The target is a cold shock domain-containing protein from Pseudomonas.

Target sequence: MNDLLQGRVAWFDTDQAFGCILGANGVSFLLQGRHLLDPGTPPCRGQVYQFKPVYRKNAWWALQASPLLPLPDELTVGVPDDHPN

Starting minibinder sequence: SEIERKPRILLRAFRAGYSEKELRRLADRLIAETSSPETKSVLRTTFNGLVAIMEGEAAEEEENN

Predicted complex (target, then binder):
């Protein structure tokens, strides 16, 4: 069993189901929608996620990713009316 | 925010069918225009991930049939 890590979502594009988590010391991890434990709840910038880190093909990836904390207020700002705050 | 906007430019180019060489050139330009170390890190990681998807999608398709 690999140890789980934590990081904050830097960005996530729901149309492409692809994004990036910024972890400790500036290490970044790629996040795909298919690797979310709850794909019906898209990640938002600034959310803290827990994930299984996997290094493949010259990049770190976040597998089995799930949120740890509620959305910080600063990271729900500036989105269209078609989603809840 | 630049940490969100610039990686999405790479993603749009990938969706548009850019080759690995074209994506690398675009990523290098975006990184050079950026002063934030965090944004540079995200851009490098995004590029590497897109390349891996290009290579993995082909291999995954062959394996999964």

Every structure and every effect on binding described here comes from computation, not from experiment.

## Variant 1: position 59

With A to P at binder position 59, the predicted strength of binding grows. The alanine, in the binder's C-terminal tail, has no lasting contact. Proline rests against target R56, W61 and L63, and its backbone hydrogen-bonds to target R34. Binder N48 also engages target N58, while binder E55 and E57 reach target K57. The rigid ring probably steadies the tail while supplying a nonpolar surface. This variant becomes the baseline.

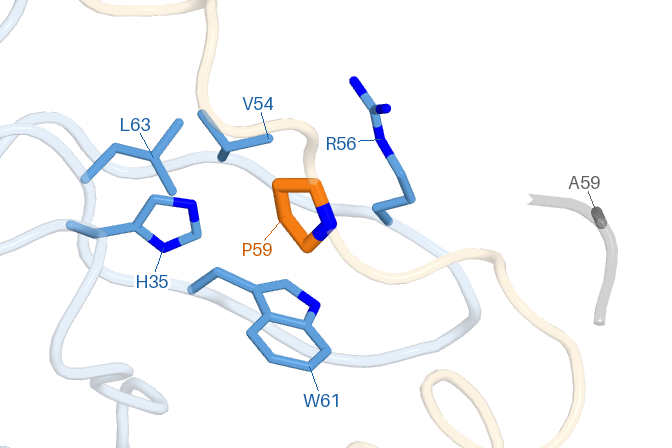
A to P at position 59 near target H35, R56, W61 and L63, with the old binder overlaid on the new pose (old side chain gray, new orange, target residues blue). These views use one predicted model apiece and draw its polar contacts as dashes; only those that persist from model to model count as bonds in the text.

## Variant 2: position 63

As I read the prediction, E to D at position 63 is a non-event for binding. The glutamate grazes target K52, whereas the shorter aspartate forms a salt bridge with target R56. Charge pairs on a loop compete with water, which may explain the lack of benefit. The baseline keeps E63.

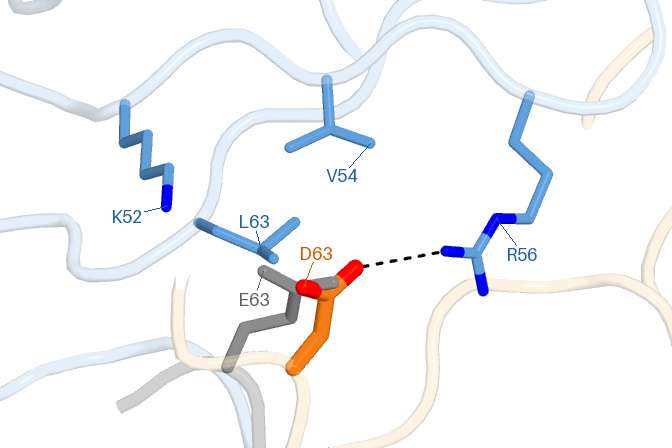
E to D at position 63, with target K52, V54, R56 and L63.

## Variant 3: positions 1, 42 and 50

Here the substitutions are S to W at position 1, V to I at position 42 and L to W at position 50: predicted binding worsens sharply. Position 1 loses its hydrogen bond to target R45. The larger residues at 42 and 50 still meet target C20 and F18, respectively, but the backbone bond from 42 to target S28 disappears, and binder R8 leaves target W11, F12 and D13. Added bulk may unseat the helices, though no single substitution can be blamed. None is kept.

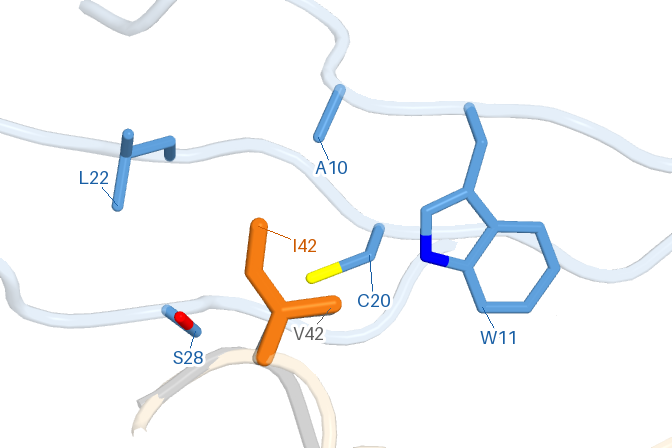
V to I at position 42, with target W11, C20, L22 and S28.

## Variant 4: position 49

The variant with G to I at position 49 is expected to bind far more weakly than the baseline. The glycine, in helix 3, lies just within reach of target L30, A59 and W61. With isoleucine, the binder cannot be placed reliably. A plausible inference is that the helix passes too close to the target to fit a branched side chain. Glycine stays.

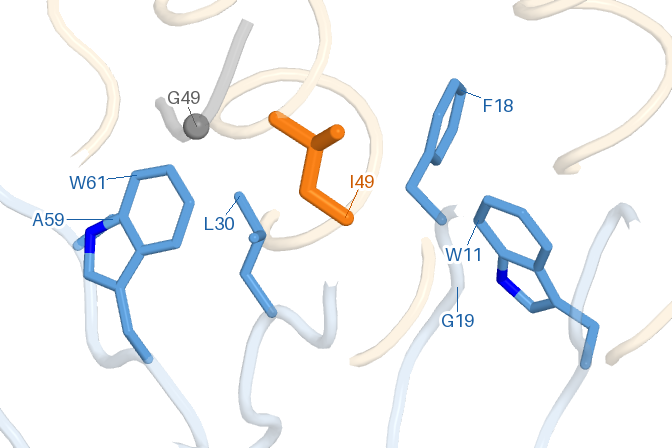
G to I at position 49, with target F18, L30, A59 and W61.

## Variant 5: position 33

With E to A at position 33, the modelled interface binds no differently. Neither residue makes a lasting target contact from this site in helix 2, so removing the charge apparently matters little. The baseline is unchanged.

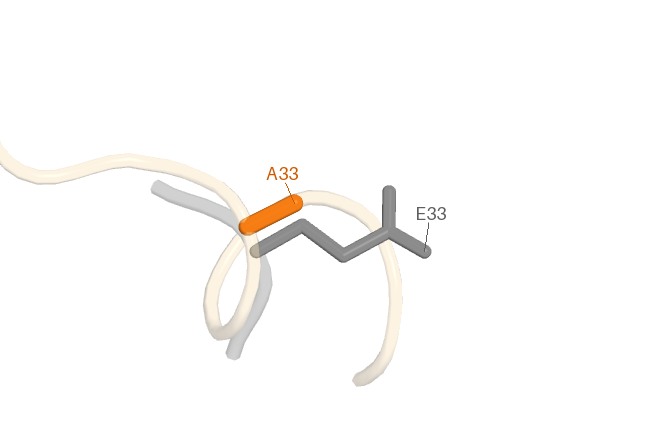
E to A at position 33, with no target residue near enough to draw.

## Variant 6: position 61

For E to Q at position 61, the predicted strength of binding persists. Both side chains only brush target R34 and H35 from the tail, suggesting that the negative charge adds little despite the nearby arginine. E61 is retained.

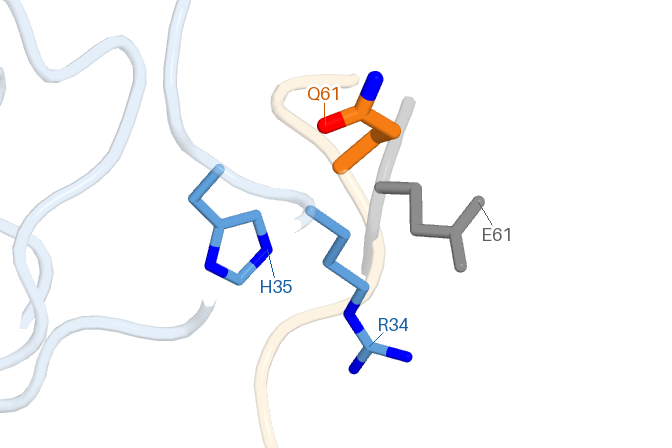
E to Q at position 61, beside target R34 and H35.

## Variant 7: position 7

The way I see it, P to Y at position 7 is a large predicted loss for binding. Tyrosine, like proline, lies against target W11 from helix 1. However, binder S1, I3 and E4 lose their respective contacts with target R45, A10 and W11. The large ring probably pushes the start of the helix away. The baseline stands.

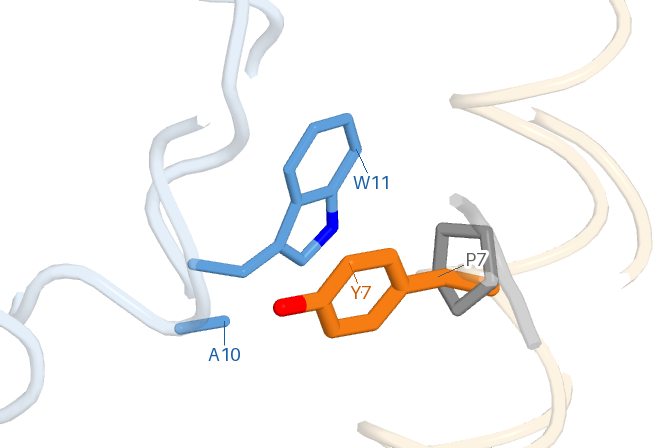
P to Y at position 7, beside target A10 and W11.

## Variant 8: positions 11, 55 and 57

This variant combines L to K at position 11, E to S at position 55 and E to V at position 57: computed binding worsens greatly. Lysine keeps leucine's contacts with target W11 and F18 and trades target Q16 for D13, but it brings a charge to an aromatic patch. Serine gives up the salt bridge to target K57, which valine still touches. Binder I3, E4 and R8 also lose packing. The new charge and the missing bridge could both contribute, and the set is dropped.

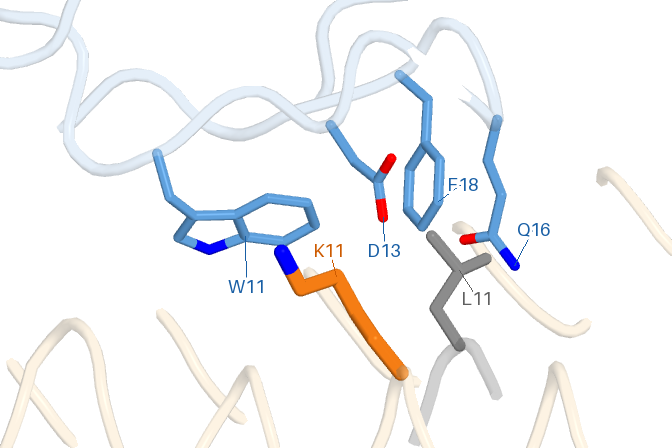
L to K at position 11, with target W11, D13, Q16 and F18.

## Variant 9: position 4

The variant with E to A at position 4 is expected to bind on par with the baseline. Glutamate leans on target W11, while alanine only skims it and target A10. Binder R8 and I53 lose some packing, and binder E60 gains a backbone hydrogen bond to target H35. The glutamate seems dispensable, but the baseline stays as it is.

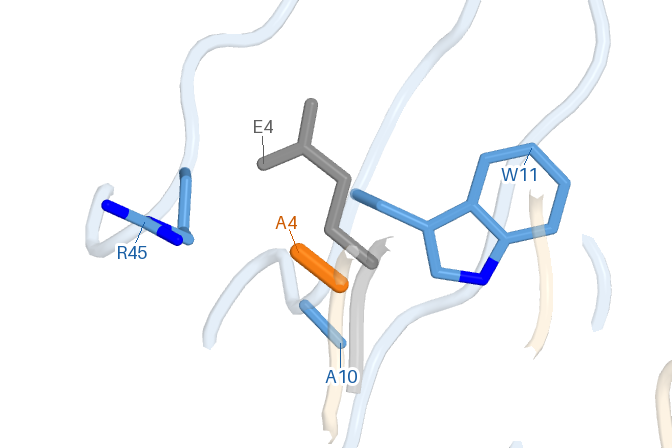
E to A at position 4, with target A10, W11 and R45.

## Variant 10: positions 38, 42 and 46

With E to F at position 38, V to W at position 42 and T to W at position 46, the interface is predicted to bind far worse. In the baseline, E38 meets target L22, V42 meets target C20, and T46 grazes target W11, F18 and L30. The variant has no dependable pose to interpret, but three large rings likely overcrowd this face of helix 3. All are discarded.

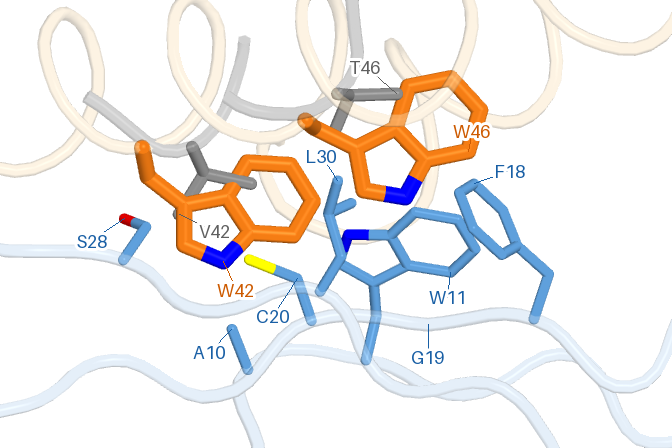
V to W at position 42 and T to W at position 46, overlaid on the earlier pose near target W11, F18, C20 and L30.

## Variant 11: position 15

For R to S at position 15, the computed strength of binding holds steady. Arginine in helix 1 lies against target Q16, and serine hydrogen-bonds to that same residue. One modest contact seems to replace another. The baseline keeps R15.

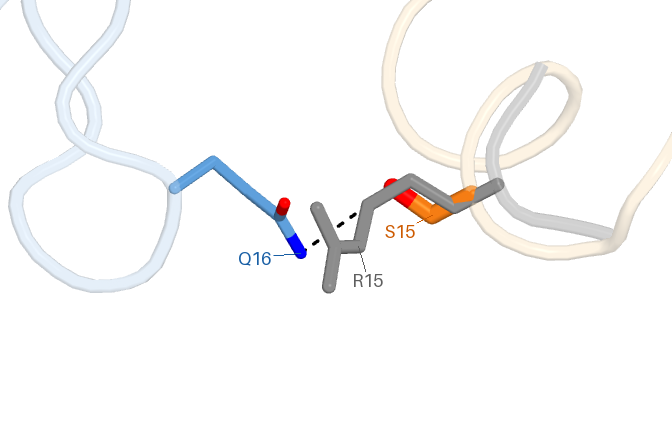
R to S at position 15, beside target Q16.

## Variant 12: positions 4, 52 and 64

Taken together, E to V at position 4, A to W at position 52 and N to H at position 64 read as a large loss for predicted binding. Valine keeps target W11 and adds target R45. Tryptophan reaches only alanine's existing partners, target K57 and W61, and histidine loses a faint contact with target Q64. Binder R8 also detaches from target W11, F12 and D13. Bulk at 52 may shift the binder, but the effects cannot be separated. Nothing carries forward.

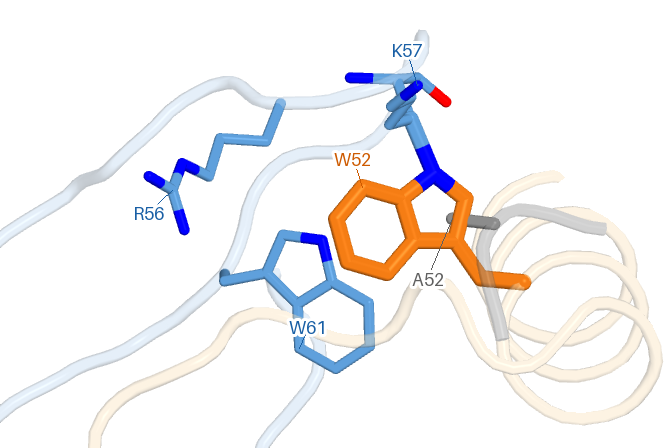
A to W at position 52, with target R56, K57 and W61.

## Variant 13: position 61

Next comes E to S at position 61: predicted binding holds. Serine, like glutamate and glutamine, makes only glancing contact with target R34 and H35, so neither length nor charge appears important here. The baseline is unchanged.

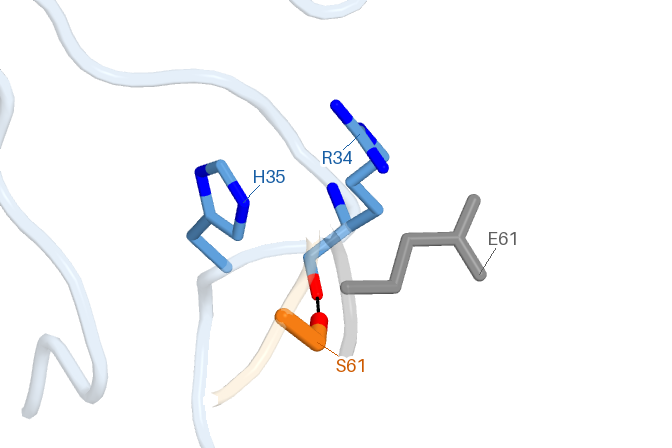
E to S at position 61, beside target R34 and H35.

## Variant 14: positions 7, 45 and 60

The variant with P to S at position 7, T to Q at position 45 and E to S at position 60 is expected to bind more strongly than the baseline. Binder S7 stays against target W11 and adds a hydrogen bond to it. In helix 3, Q45 keeps threonine's packing with target S28 and L30, reaches target A59, and hydrogen-bonds to the backbone of target S28 and W60. Its longer, amide-tipped side chain seems well suited to those strands.

In the tail, S60 replaces light contacts with a backbone bond to target H35, and binder N64 now bonds to the backbone of target H35 and Q64. These gains apparently outweigh contacts lost by binder S1, I3 and R8, though no substitution can be credited alone. All three join P59 in the new baseline.

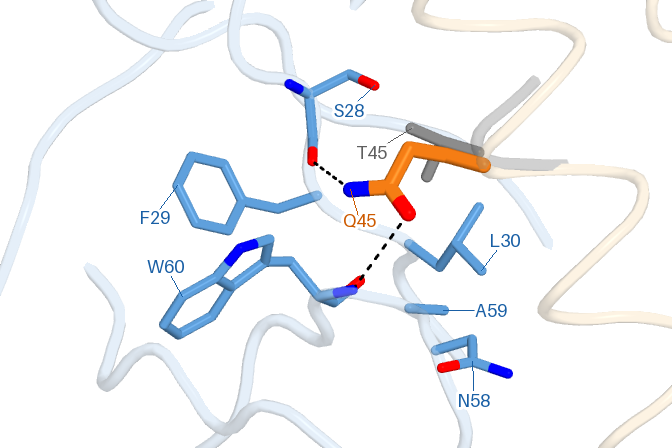
T to Q at position 45, with target S28, L30, A59 and W60.

## Variant 15: positions 11, 53 and 64

With L to S at position 11, I to L at position 53 and N to D at position 64, the modelled interface binds much worse. Serine hydrogen-bonds to target Q16 but no longer covers target F18, and binder S7 loses its bond to target W11. L53 preserves the packing with target F18 and W61, while D64 lets go of target H35 and Q64. Positions 11 and 64 are thus the likelier causes. The set is not adopted.

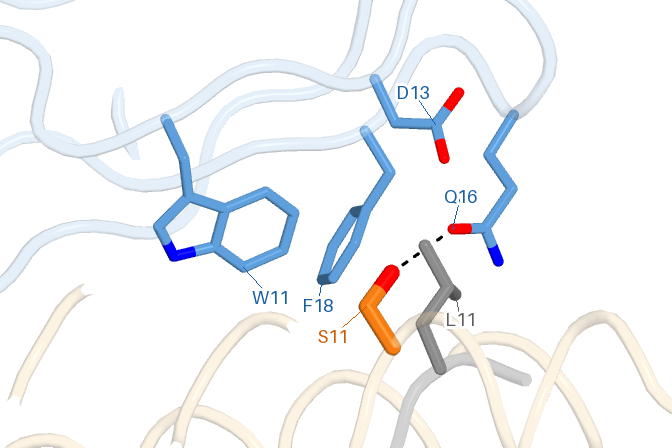
L to S at position 11, with target W11, D13, Q16 and F18.

## Variant 16: positions 46, 59 and 60

For T to I at position 46, P to E at position 59 and S to T at position 60, the predicted strength of binding shrinks drastically. Isoleucine firms up a light contact with target W11. Positions 59 and 60, however, lose their backbone bonds to target R34 and H35, along with proline's packing against target R56, W61 and L63. Release of the tail is the likely cause, consistent with variant 1. The baseline stands.

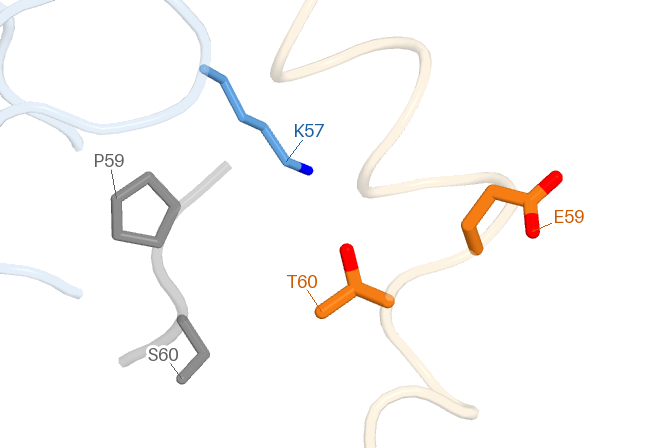
P to E at position 59 and S to T at position 60, with target K57 and the old binder overlaid on the new pose.

## Variant 17: position 11

By my reading, L to F at position 11 is a predicted loss for binding. Phenylalanine still meets target W11, Q16 and F18, but not D13. Binder S7 loses its hydrogen bond to target W11, and binder I3 replaces E38 against target L22. This rearrangement suggests that shape matters here as well as hydrophobicity. Leucine stays.

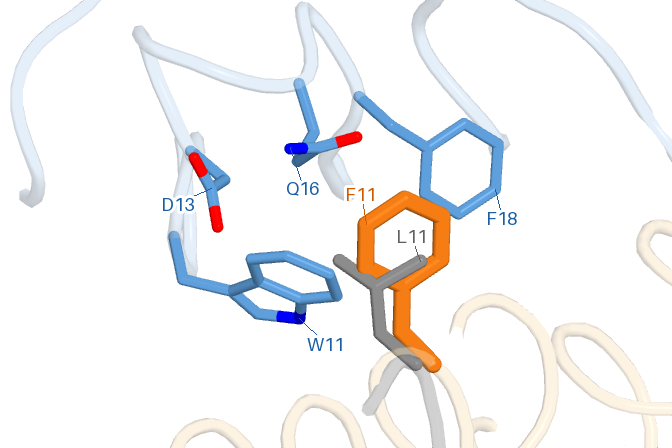
L to F at position 11, with target W11, D13, Q16 and F18.

## Variant 18: position 64

Here the substitution is N to S at position 64: computed binding worsens severely. Asparagine nestles against target H35 and Q64 and hydrogen-bonds to their backbones. Serine instead touches and bonds to target K52. It is probably too short to span the original partners, and its new contact does not compensate. N64 is kept.

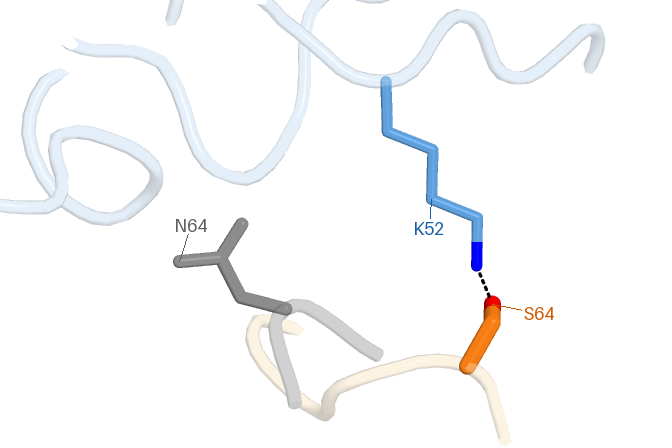
N to S at position 64, with target K52 and the old binder overlaid on the new pose.

## The resulting design

Variant 14 is the best overall and is predicted to bind far better than the starting design, with a confidently modelled interface. It carries P to S at position 7, T to Q at position 45, A to P at position 59 and E to S at position 60.

Final sequence: SEIERKSRILLRAFRAGYSEKELRRLADRLIAETSSPETKSVLRQTFNGLVAIMEGEAPSEEENN

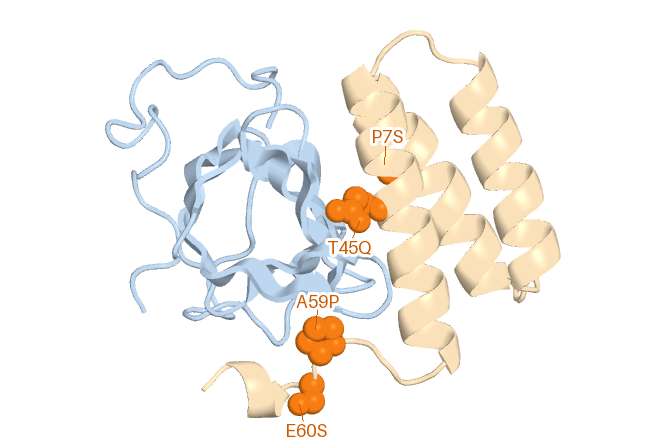
The final complex, with the target pale blue, the binder pale orange and side chains that differ from the start as orange spheres.

## What the target wants

The predictions favor compact side chains against the target's aromatic residues. In helix 1, that means leucine at 11, covering target W11 and F18, and a small residue such as serine at 7. In helix 3, the favored design keeps V42 against target C20, L50 and I53 against target F18, and glycine at 49. Polar contacts border this core: binder Q45 and N48 bond to the target backbone, and binder E55 pairs with target K57.

The tail matters too. Proline at 59 is the only substitution that improves predicted binding when tested alone, and asparagine at 64 appears to secure the tail at target H35 and Q64. Binder S7, Q45 and S60 are supported only as a group, while positions 4, 15, 33, 61 and 63 tolerate the single substitutions tried.

The predictions argue against tyrosine at 7, phenylalanine at 11, isoleucine at 49 and serine at 64. Less directly, from combined substitutions, they also disfavor polar residues at 11 and large aromatic rings along the contact face of helix 3.